The target is a DUF3263 domain-containing protein from Actinomycetes.

Target sequence: MTTDGLSEQDLAVLAVERDGWPGPGAKERAIRERLGITPTRYYQLLNALLDDPRALEHDPVTINRLRRLRDERRERR

Starting nanobody, numbered sequentially along its chain: DVQLVESGGGLVQPGGSLRLSCAASGFTSSILSMGWFRQAPGKEREFIGAIILDFDYIFYAVSVKGRFTISRDNSKNTLYLQMNSLRPEDTAVYYCAAEELGDSSDRDEYDYWGQGTLVTVSS

Computed backbone of the complex, before any changes:
Amino acid sequence: MTTDGLSEQDLAVLAVERDGWPGPGAKERAIRERLGITPTRYYQLLNALLDDPRALEHDPVTINRLRRLRDERRERR
Amino acid sequence: DVQLVESGGGLVQPGGSLRLSCAASGFTSSILSMGWFRQAPGKEREFIGAIILDFDYIFYAVSVKGRFTISRDNSKNTLYLQMNSLRPEDTAVYYCAAEELGDSSDRDEYDYWGQGTLVTVSS
Repeated sequence: MTTDGLSEQDLAVLAVERDGWPGPGAKERAIRERLGITPTRYYQLLNALLDDPRALEHDPVTINRLRRLRDERRERR
Repeated sequence: DVQLVESGGGLVQPGGSLRLSCAASGFTSSILSMGWFRQAPGKEREFIGAIILDFDYIFYAVSVKGRFTISRDNSKNTLYLQMNSLRPEDTAVYYCAAEELGDSSDRDEYDYWGQGTLVTVSS
């Protein structure tokens, strides 16, 4: 195992989040092209990764940034 | 127990604008997304657009991009669809839908649906 039990799909989700996107359309295309899934399925996977300690260990910068965004938005709803 | 109620439908002239509302109540867990669909007579239901709530990520079907805008009232658990530059082809019953966090086996499957609100675009 190269990644502490993270799947190739998990790693692809994190890679998409590390990349910069000029807008939501470009990100949607990348999600569909790189992972072959819909944005809703993608965000189901991302949400699970944000609570996975293995993902935090693998890419703490990305996970901590995204946790802060999620927490901020949950506070606003 | 989960309810979605659409409102704001009506008759509007081509080129006009209309704002639909979807009031949500009775949710028992985190909702991942809320979205809009429409169905014209004799046609299959068509996805319009959705918002991923935890990330404020909004995406649209190509057919309405640039003309329709999704937004949400943070304080009232209400989703909006602002429809501009309406055309007769936009005539349909518009539905609000919601998907729970916690994953179903099927992509694009929404767990809860409203009863719909009719939009008629005609001169």

All structures and binding effects described here are inferred by computation rather than measured.

Round 1 makes the binder replacements Y57->W/D108->R. Y57, in CDR2, hydrogen-bonds to the backbone of target P24 and rests against P24, P39 and Y43, while D108, in CDR3, hydrogen-bonds to target T38. The variant is predicted to be a severely compromised binder, so the starting design remains the reference, the best so far. No reliable bound structure emerges. Tryptophan may be too bulky, or arginine unwelcome on an arginine-rich target.

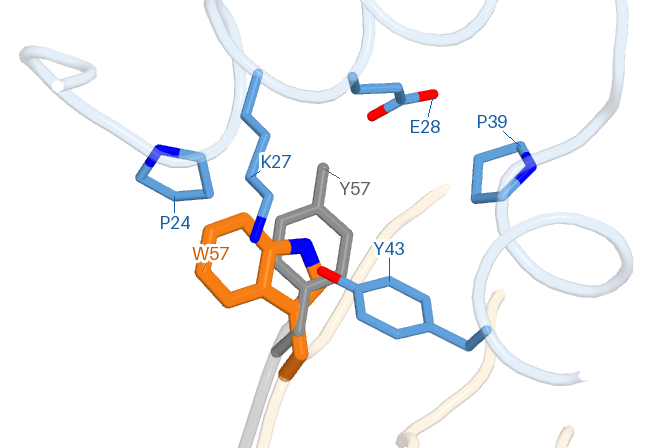
Y57->W beside target P24, P39 and Y43, with the old side chain gray, the new one orange and target residues blue. Each close-up shows one of several predicted models, with close polar atoms joined by dashes; the discussion ignores those that don't recur across predictions.

Round 2 tries F55->Q/D103->L. F55 in CDR2 lies against target Y43, L46, L50 and R70; D103 in CDR3 only grazes target R41 and Q44. Binding is expected to be far looser than in the reference. The variant cannot be placed with confidence, but polar glutamine is plausibly a poor substitute for a ring covering hydrophobic helical side chains.

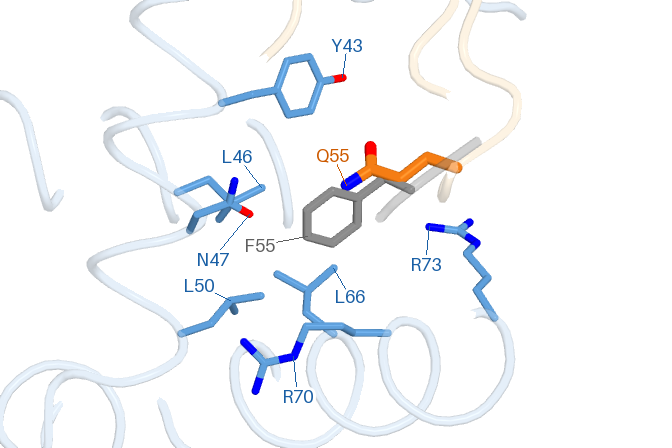
F55->Q among target Y43, L46, L50 and R70.

Round 3 introduces L32->F/E100->K. L32 in CDR1 contacts target Y43 and Q44, and E100 in CDR3 makes a backbone hydrogen bond with that same Q44. The computed verdict is stabilizing for binding, and the variant becomes the reference. F32 keeps the leucine's partners and reaches target N47, which binder F55 now also touches in place of L101. K100 only brushes target Q44, and binder G102 loses its hydrogen bond there. Broader aromatic packing may outweigh these losses, although neither replacement is tested alone.

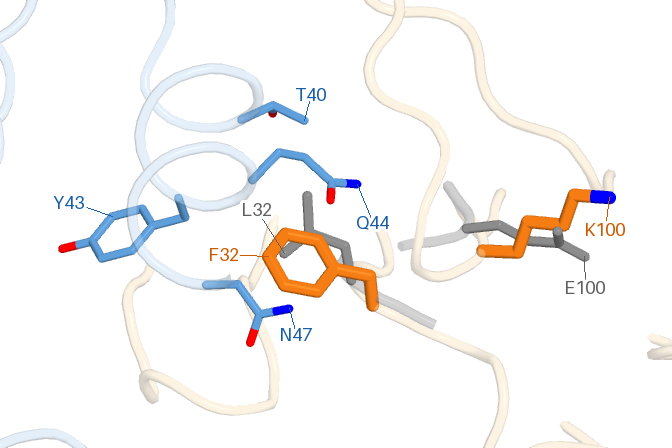
L32->F/E100->K with target T40, Y43, Q44 and N47.

Round 4 tests S33->A/I58->T. S33 in CDR1 lightly touches target T40, and I58 in CDR2 has no lasting contact. The variant is modelled as an improved binder, and both replacements are carried forward. A33 makes no persistent contact, and T58 just reaches target P24. A close approach between binder R72 and target R77, two positive charges brought together in round 3, disappears, but the direct contacts do not explain the gain.

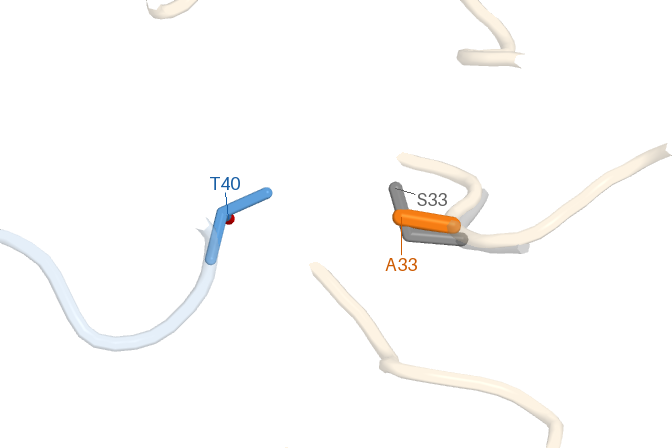
S33->A near target T40.

Round 5 makes Y57->I/D106->W. In the reference, Y57 hydrogen-bonds to the target backbone at P24 and E28 and lies against P24, K27, P39 and Y43. D106 in CDR3 forms a salt bridge with target R41. Predicted binding is much looser, and the variant is dropped. I57 retains only target Y43, while W106 finds no stable partner. Isoleucine lacks both the ring and the hydroxyl of tyrosine, a likely cost alongside the lost salt bridge.

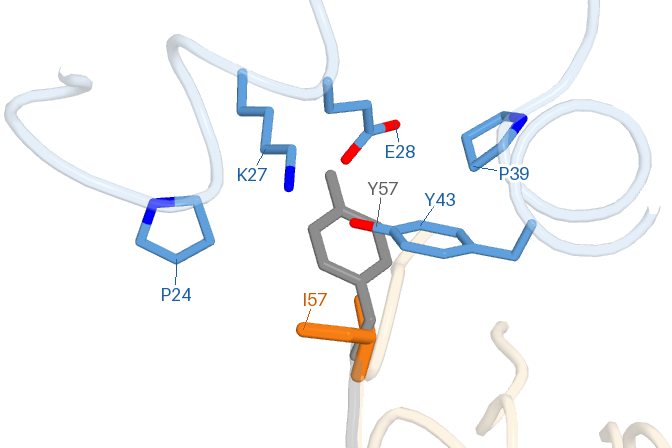
Y57->I with target P24, K27, E28, P39 and Y43.

Round 6 alters CDR1 with F32->H/A33->T. F32 sits against target Y43, Q44 and N47, whereas A33 has no regular partner. The change is computed to be strongly destabilizing for binding and is not kept. H32 merely skims target N47, T33 adds no contact, and binder Y57 loses both hydrogen bonds to the target backbone. The smaller, more polar histidine probably covers the helix less well, though threonine could also disturb the loop.

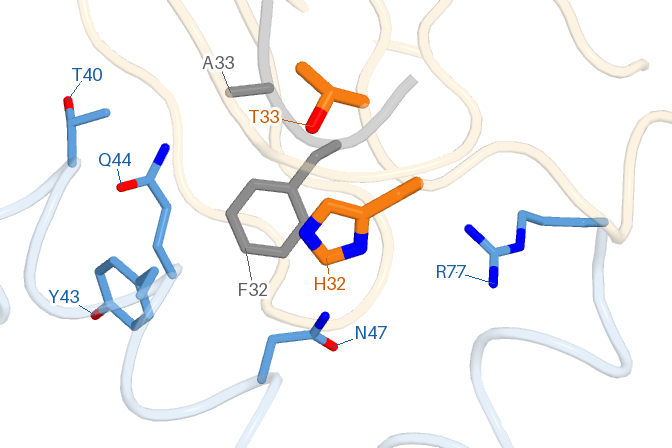
F32->H/A33->T near target T40, Y43, Q44 and N47.

Round 7 tries F59->I/S104->Q. F59 in CDR2 rests on target P39, and S104 in CDR3 makes a backbone hydrogen bond with target R41. The prediction is a badly compromised binder, so the reference stands. I59 still meets the proline, but Q104 disengages, and hydrogen bonds from binder Y57 to target E28 and from binder D108 to target T38 vanish. New ones form elsewhere, suggesting a shifted, less favorable fit.

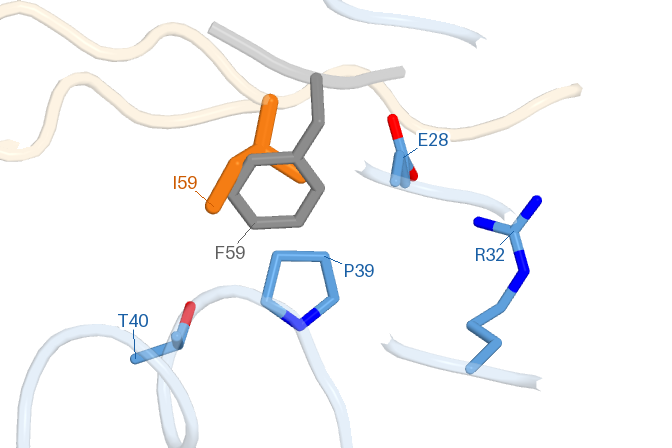
F59->I beside target E28, R32, P39 and T40.

Round 8 introduces D56->Y/Y110->H. D56 in CDR2 lies against target R73, and Y110 in CDR3 grazes target T40. The variant is expected to bind far more loosely and is set aside. Y56 keeps the arginine contact, H110 has none that lasts, and hydrogen bonds to target E28, T38 and R41 disappear elsewhere. Removing a negative charge beside the target's arginines may contribute.

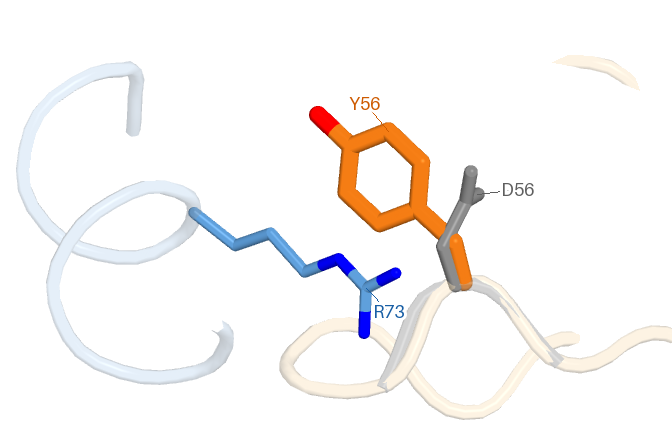
D56->Y next to target R73.

Round 9 alters CDR3 with E99->L/G102->T. E99 hydrogen-bonds to target Q44, which G102 touches only faintly. The modelled effect on binding is stabilizing, and both replacements enter the reference. L99 brushes target T40 and Q44, T102 has no consistent contact, and hydrogen bonds to target T38 and R41 are lost. These contacts do not account for the improvement; one possibility is that leucine avoids the cost of partly burying a charge.

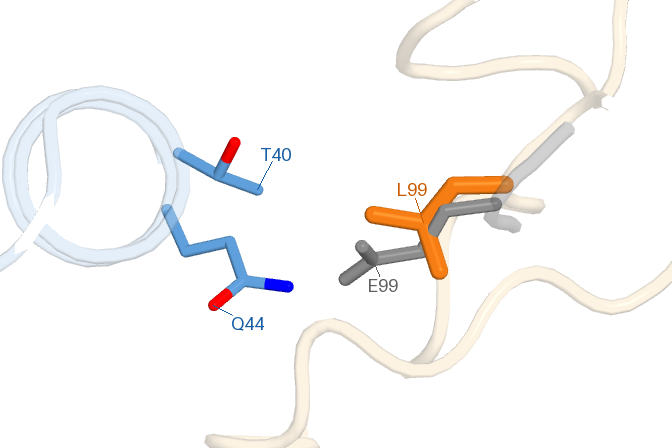
E99->L near target T40 and Q44.

Round 10 tests D54->W/D56->Y in CDR2. D54 lies against target R70 and R74 and forms salt bridges with R74 and R77, while D56 touches target R73. The variant is predicted to be a greatly impaired binder and is discarded. W54 contacts target N47, R70 and R74, and Y56 stays on target R73, but both salt bridges are gone and binder L53 leaves target R77. Aromatic packing apparently cannot replace charge pairing here.

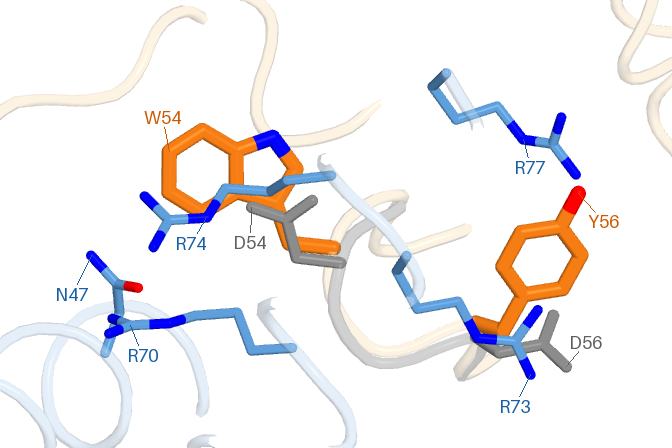
D54->W/D56->Y among target R70, R73, R74 and R77.

Round 11 makes D54->Y/F59->Y, replacing the aspartate that pairs with target R74 and R77 and the ring on target P39. Computed binding is far looser than in the reference, which is retained. Y59 keeps its contact and adds target E28 and a hydrogen bond to T40, but Y54 scarcely reaches target N47 and R73. The missing salt bridges probably outweigh anything Y59 offers.

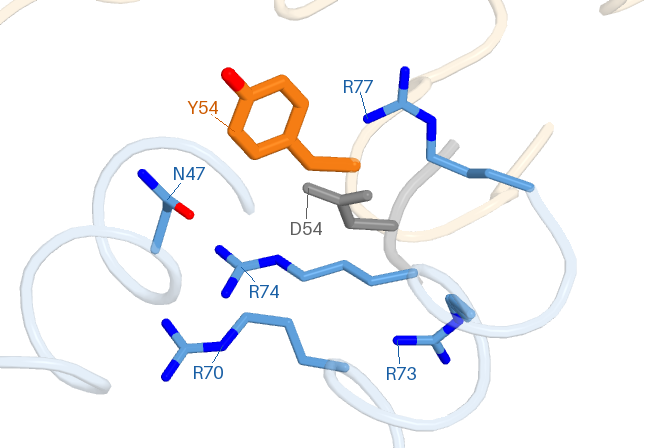
D54->Y with target N47, R73, R74 and R77.

Round 12 tries Y57->I/L99->Y. Y57 hydrogen-bonds to the target backbone at P24 and E28, and L99 lightly touches target T40 and Q44. The predicted verdict is sharply destabilizing for binding, leaving the reference unchanged. There is no dependable bound structure to inspect. Since round 5 shares the isoleucine, losing Y57 is the likelier cause, although crowding by Y99 remains possible.

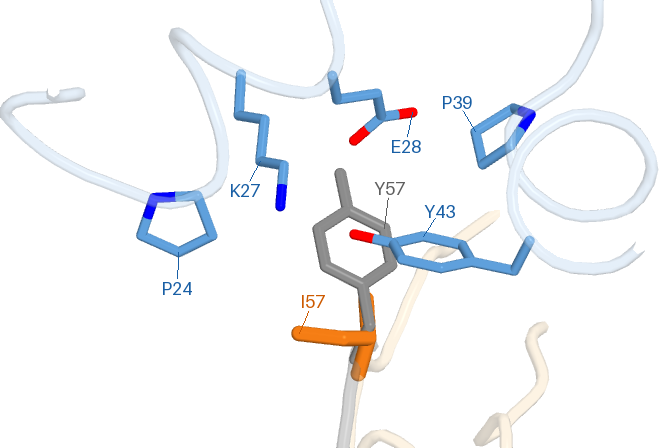
Y57->I beside target P24, E28, P39 and Y43.

Round 13 introduces S29->D/I31->S in CDR1. S29 grazes target R77, with which I31 makes a backbone hydrogen bond. The variant is modelled as a much poorer binder and is not adopted. D29 only skims target R74, while S31 hydrogen-bonds to target N47 and R74. Binder T28, however, loses its bond to target R77, and F32 comes away from target Y43 and Q44. The loop seems to gain polar contacts at the expense of more valuable packing.

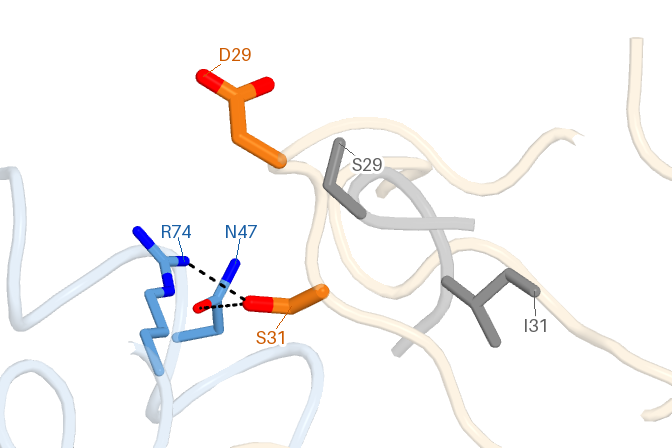
S29->D/I31->S near target N47 and R74, with the old binder laid onto the new pose.

Round 14 tests I52->W/Y110->S. I52 in CDR2 sits against target Y43, and Y110 has slight contact with target T40. Expected binding is much looser, so the reference holds. No convincing pose is found. Tryptophan may crowd target Y43, already surrounded by binder F32, F55 and Y57, or serine may deprive CDR3 of internal support.

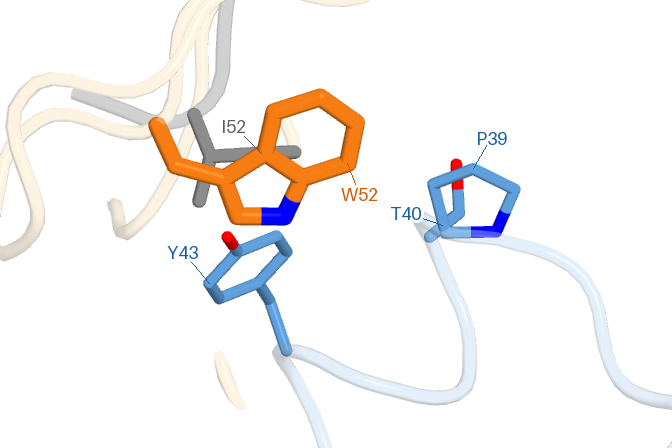
I52->W with target P39, T40 and Y43.

Round 15 makes S105->N/D106->S in CDR3. S105 has a backbone hydrogen bond with target R41, which D106 now only brushes. The computed effect on binding is roughly neutral, and the reference is kept. N105 preserves the bond and S106 the glancing contact. A backbone interaction need not depend on the side chain, which may explain this tolerance.

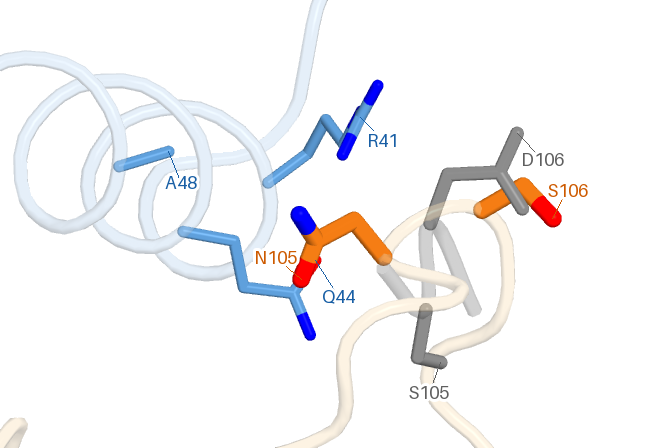
S105->N/D106->S near target R41, Q44 and A48.

Round 16 tries I31->K/Y57->V. I31 has its backbone hydrogen bond with target R77, and Y57 spans the target patch around P24 and P39. The variant is predicted to be a severely weakened binder and is dropped. Its bound arrangement is uncertain, but valine cannot supply tyrosine's side-chain hydrogen bonds, and lysine may be repelled by nearby target arginines.

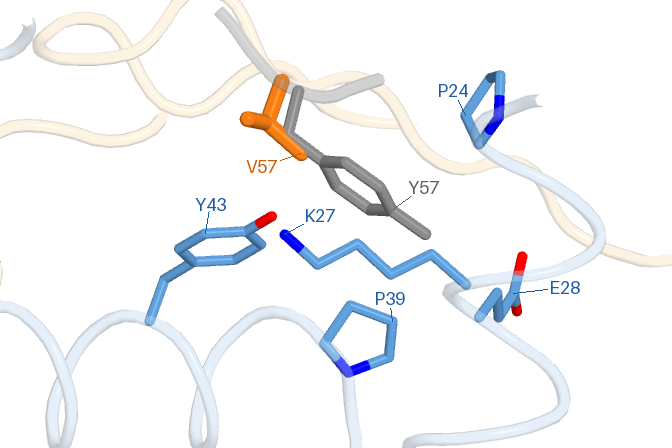
Y57->V beside target P24, E28, P39 and Y43, with the variant laid onto the earlier design's pose.

Round 17 introduces I31->Q/D54->Q. Both original residues engage target R77, and D54 also pairs with target R74. Modelled binding is far looser than in the reference, and neither replacement is kept. No trustworthy pose results. Glutamine is polar but uncharged, so the outcome fits a need for negative charge at binder position 54, although Q31 may share responsibility.

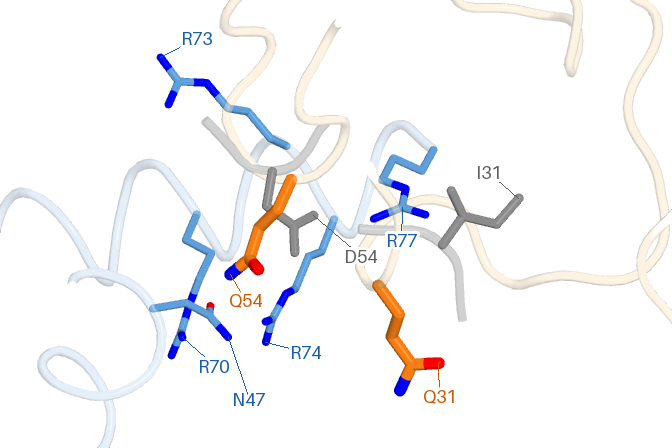
I31->Q/D54->Q near target R70, R74 and R77, with the variant laid onto the earlier design's pose.

The best design overall is the reference from round 9. It carries L32->F/S33->A/I58->T/E99->L/E100->K/G102->T, has a confidently modelled interface, and is predicted to bind far better than the start.

Final sequence: DVQLVESGGGLVQPGGSLRLSCAASGFTSSIFAMGWFRQAPGKEREFIGAIILDFDYTFYAVSVKGRFTISRDNSKNTLYLQMNSLRPEDTAVYYCAALKLTDSSDRDEYDYWGQGTLVTVSS

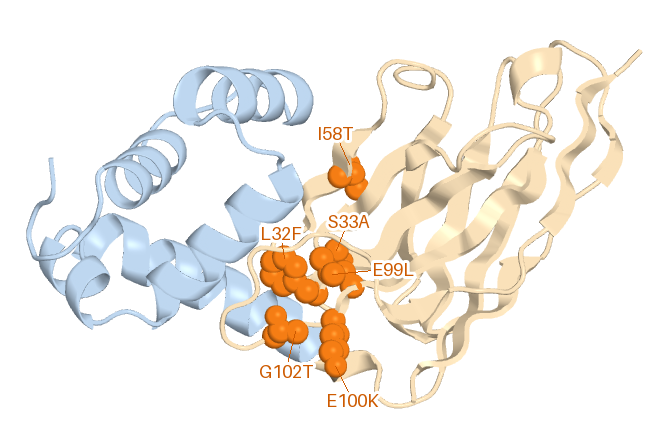
The whole final complex, with the target pale blue, the binder pale orange and side chains that differ from the start as orange spheres.

The predictions favor a binder that surrounds target Y43 with hydrophobic side chains from CDR1 and CDR2: phenylalanine at 32, isoleucine at 52, phenylalanine at 55 reaching target L46 and L50, and tyrosine at 57, which also hydrogen-bonds to the target backbone at P24 and E28. Binder F59 extends this surface over target P39. The target's arginines favor acidic partners, chiefly binder D54 against target R74 and R77, with binder D56 beside target R73. Binder T28 and I31 add backbone hydrogen bonds to target R77, and framework K65 pairs with target E28. CDR3 makes little direct contact and tolerates small polar replacements at 105 and 106.

The predictions disfavor designs that replace binder Y57, remove the charge at 54 or 56, make 31, 32 or 55 more polar, or put a bulky ring at 52. Because every round changes two residues, these preferences are inferences, best supported at 54 and 57, where several different replacements all accompany much weaker predicted binding.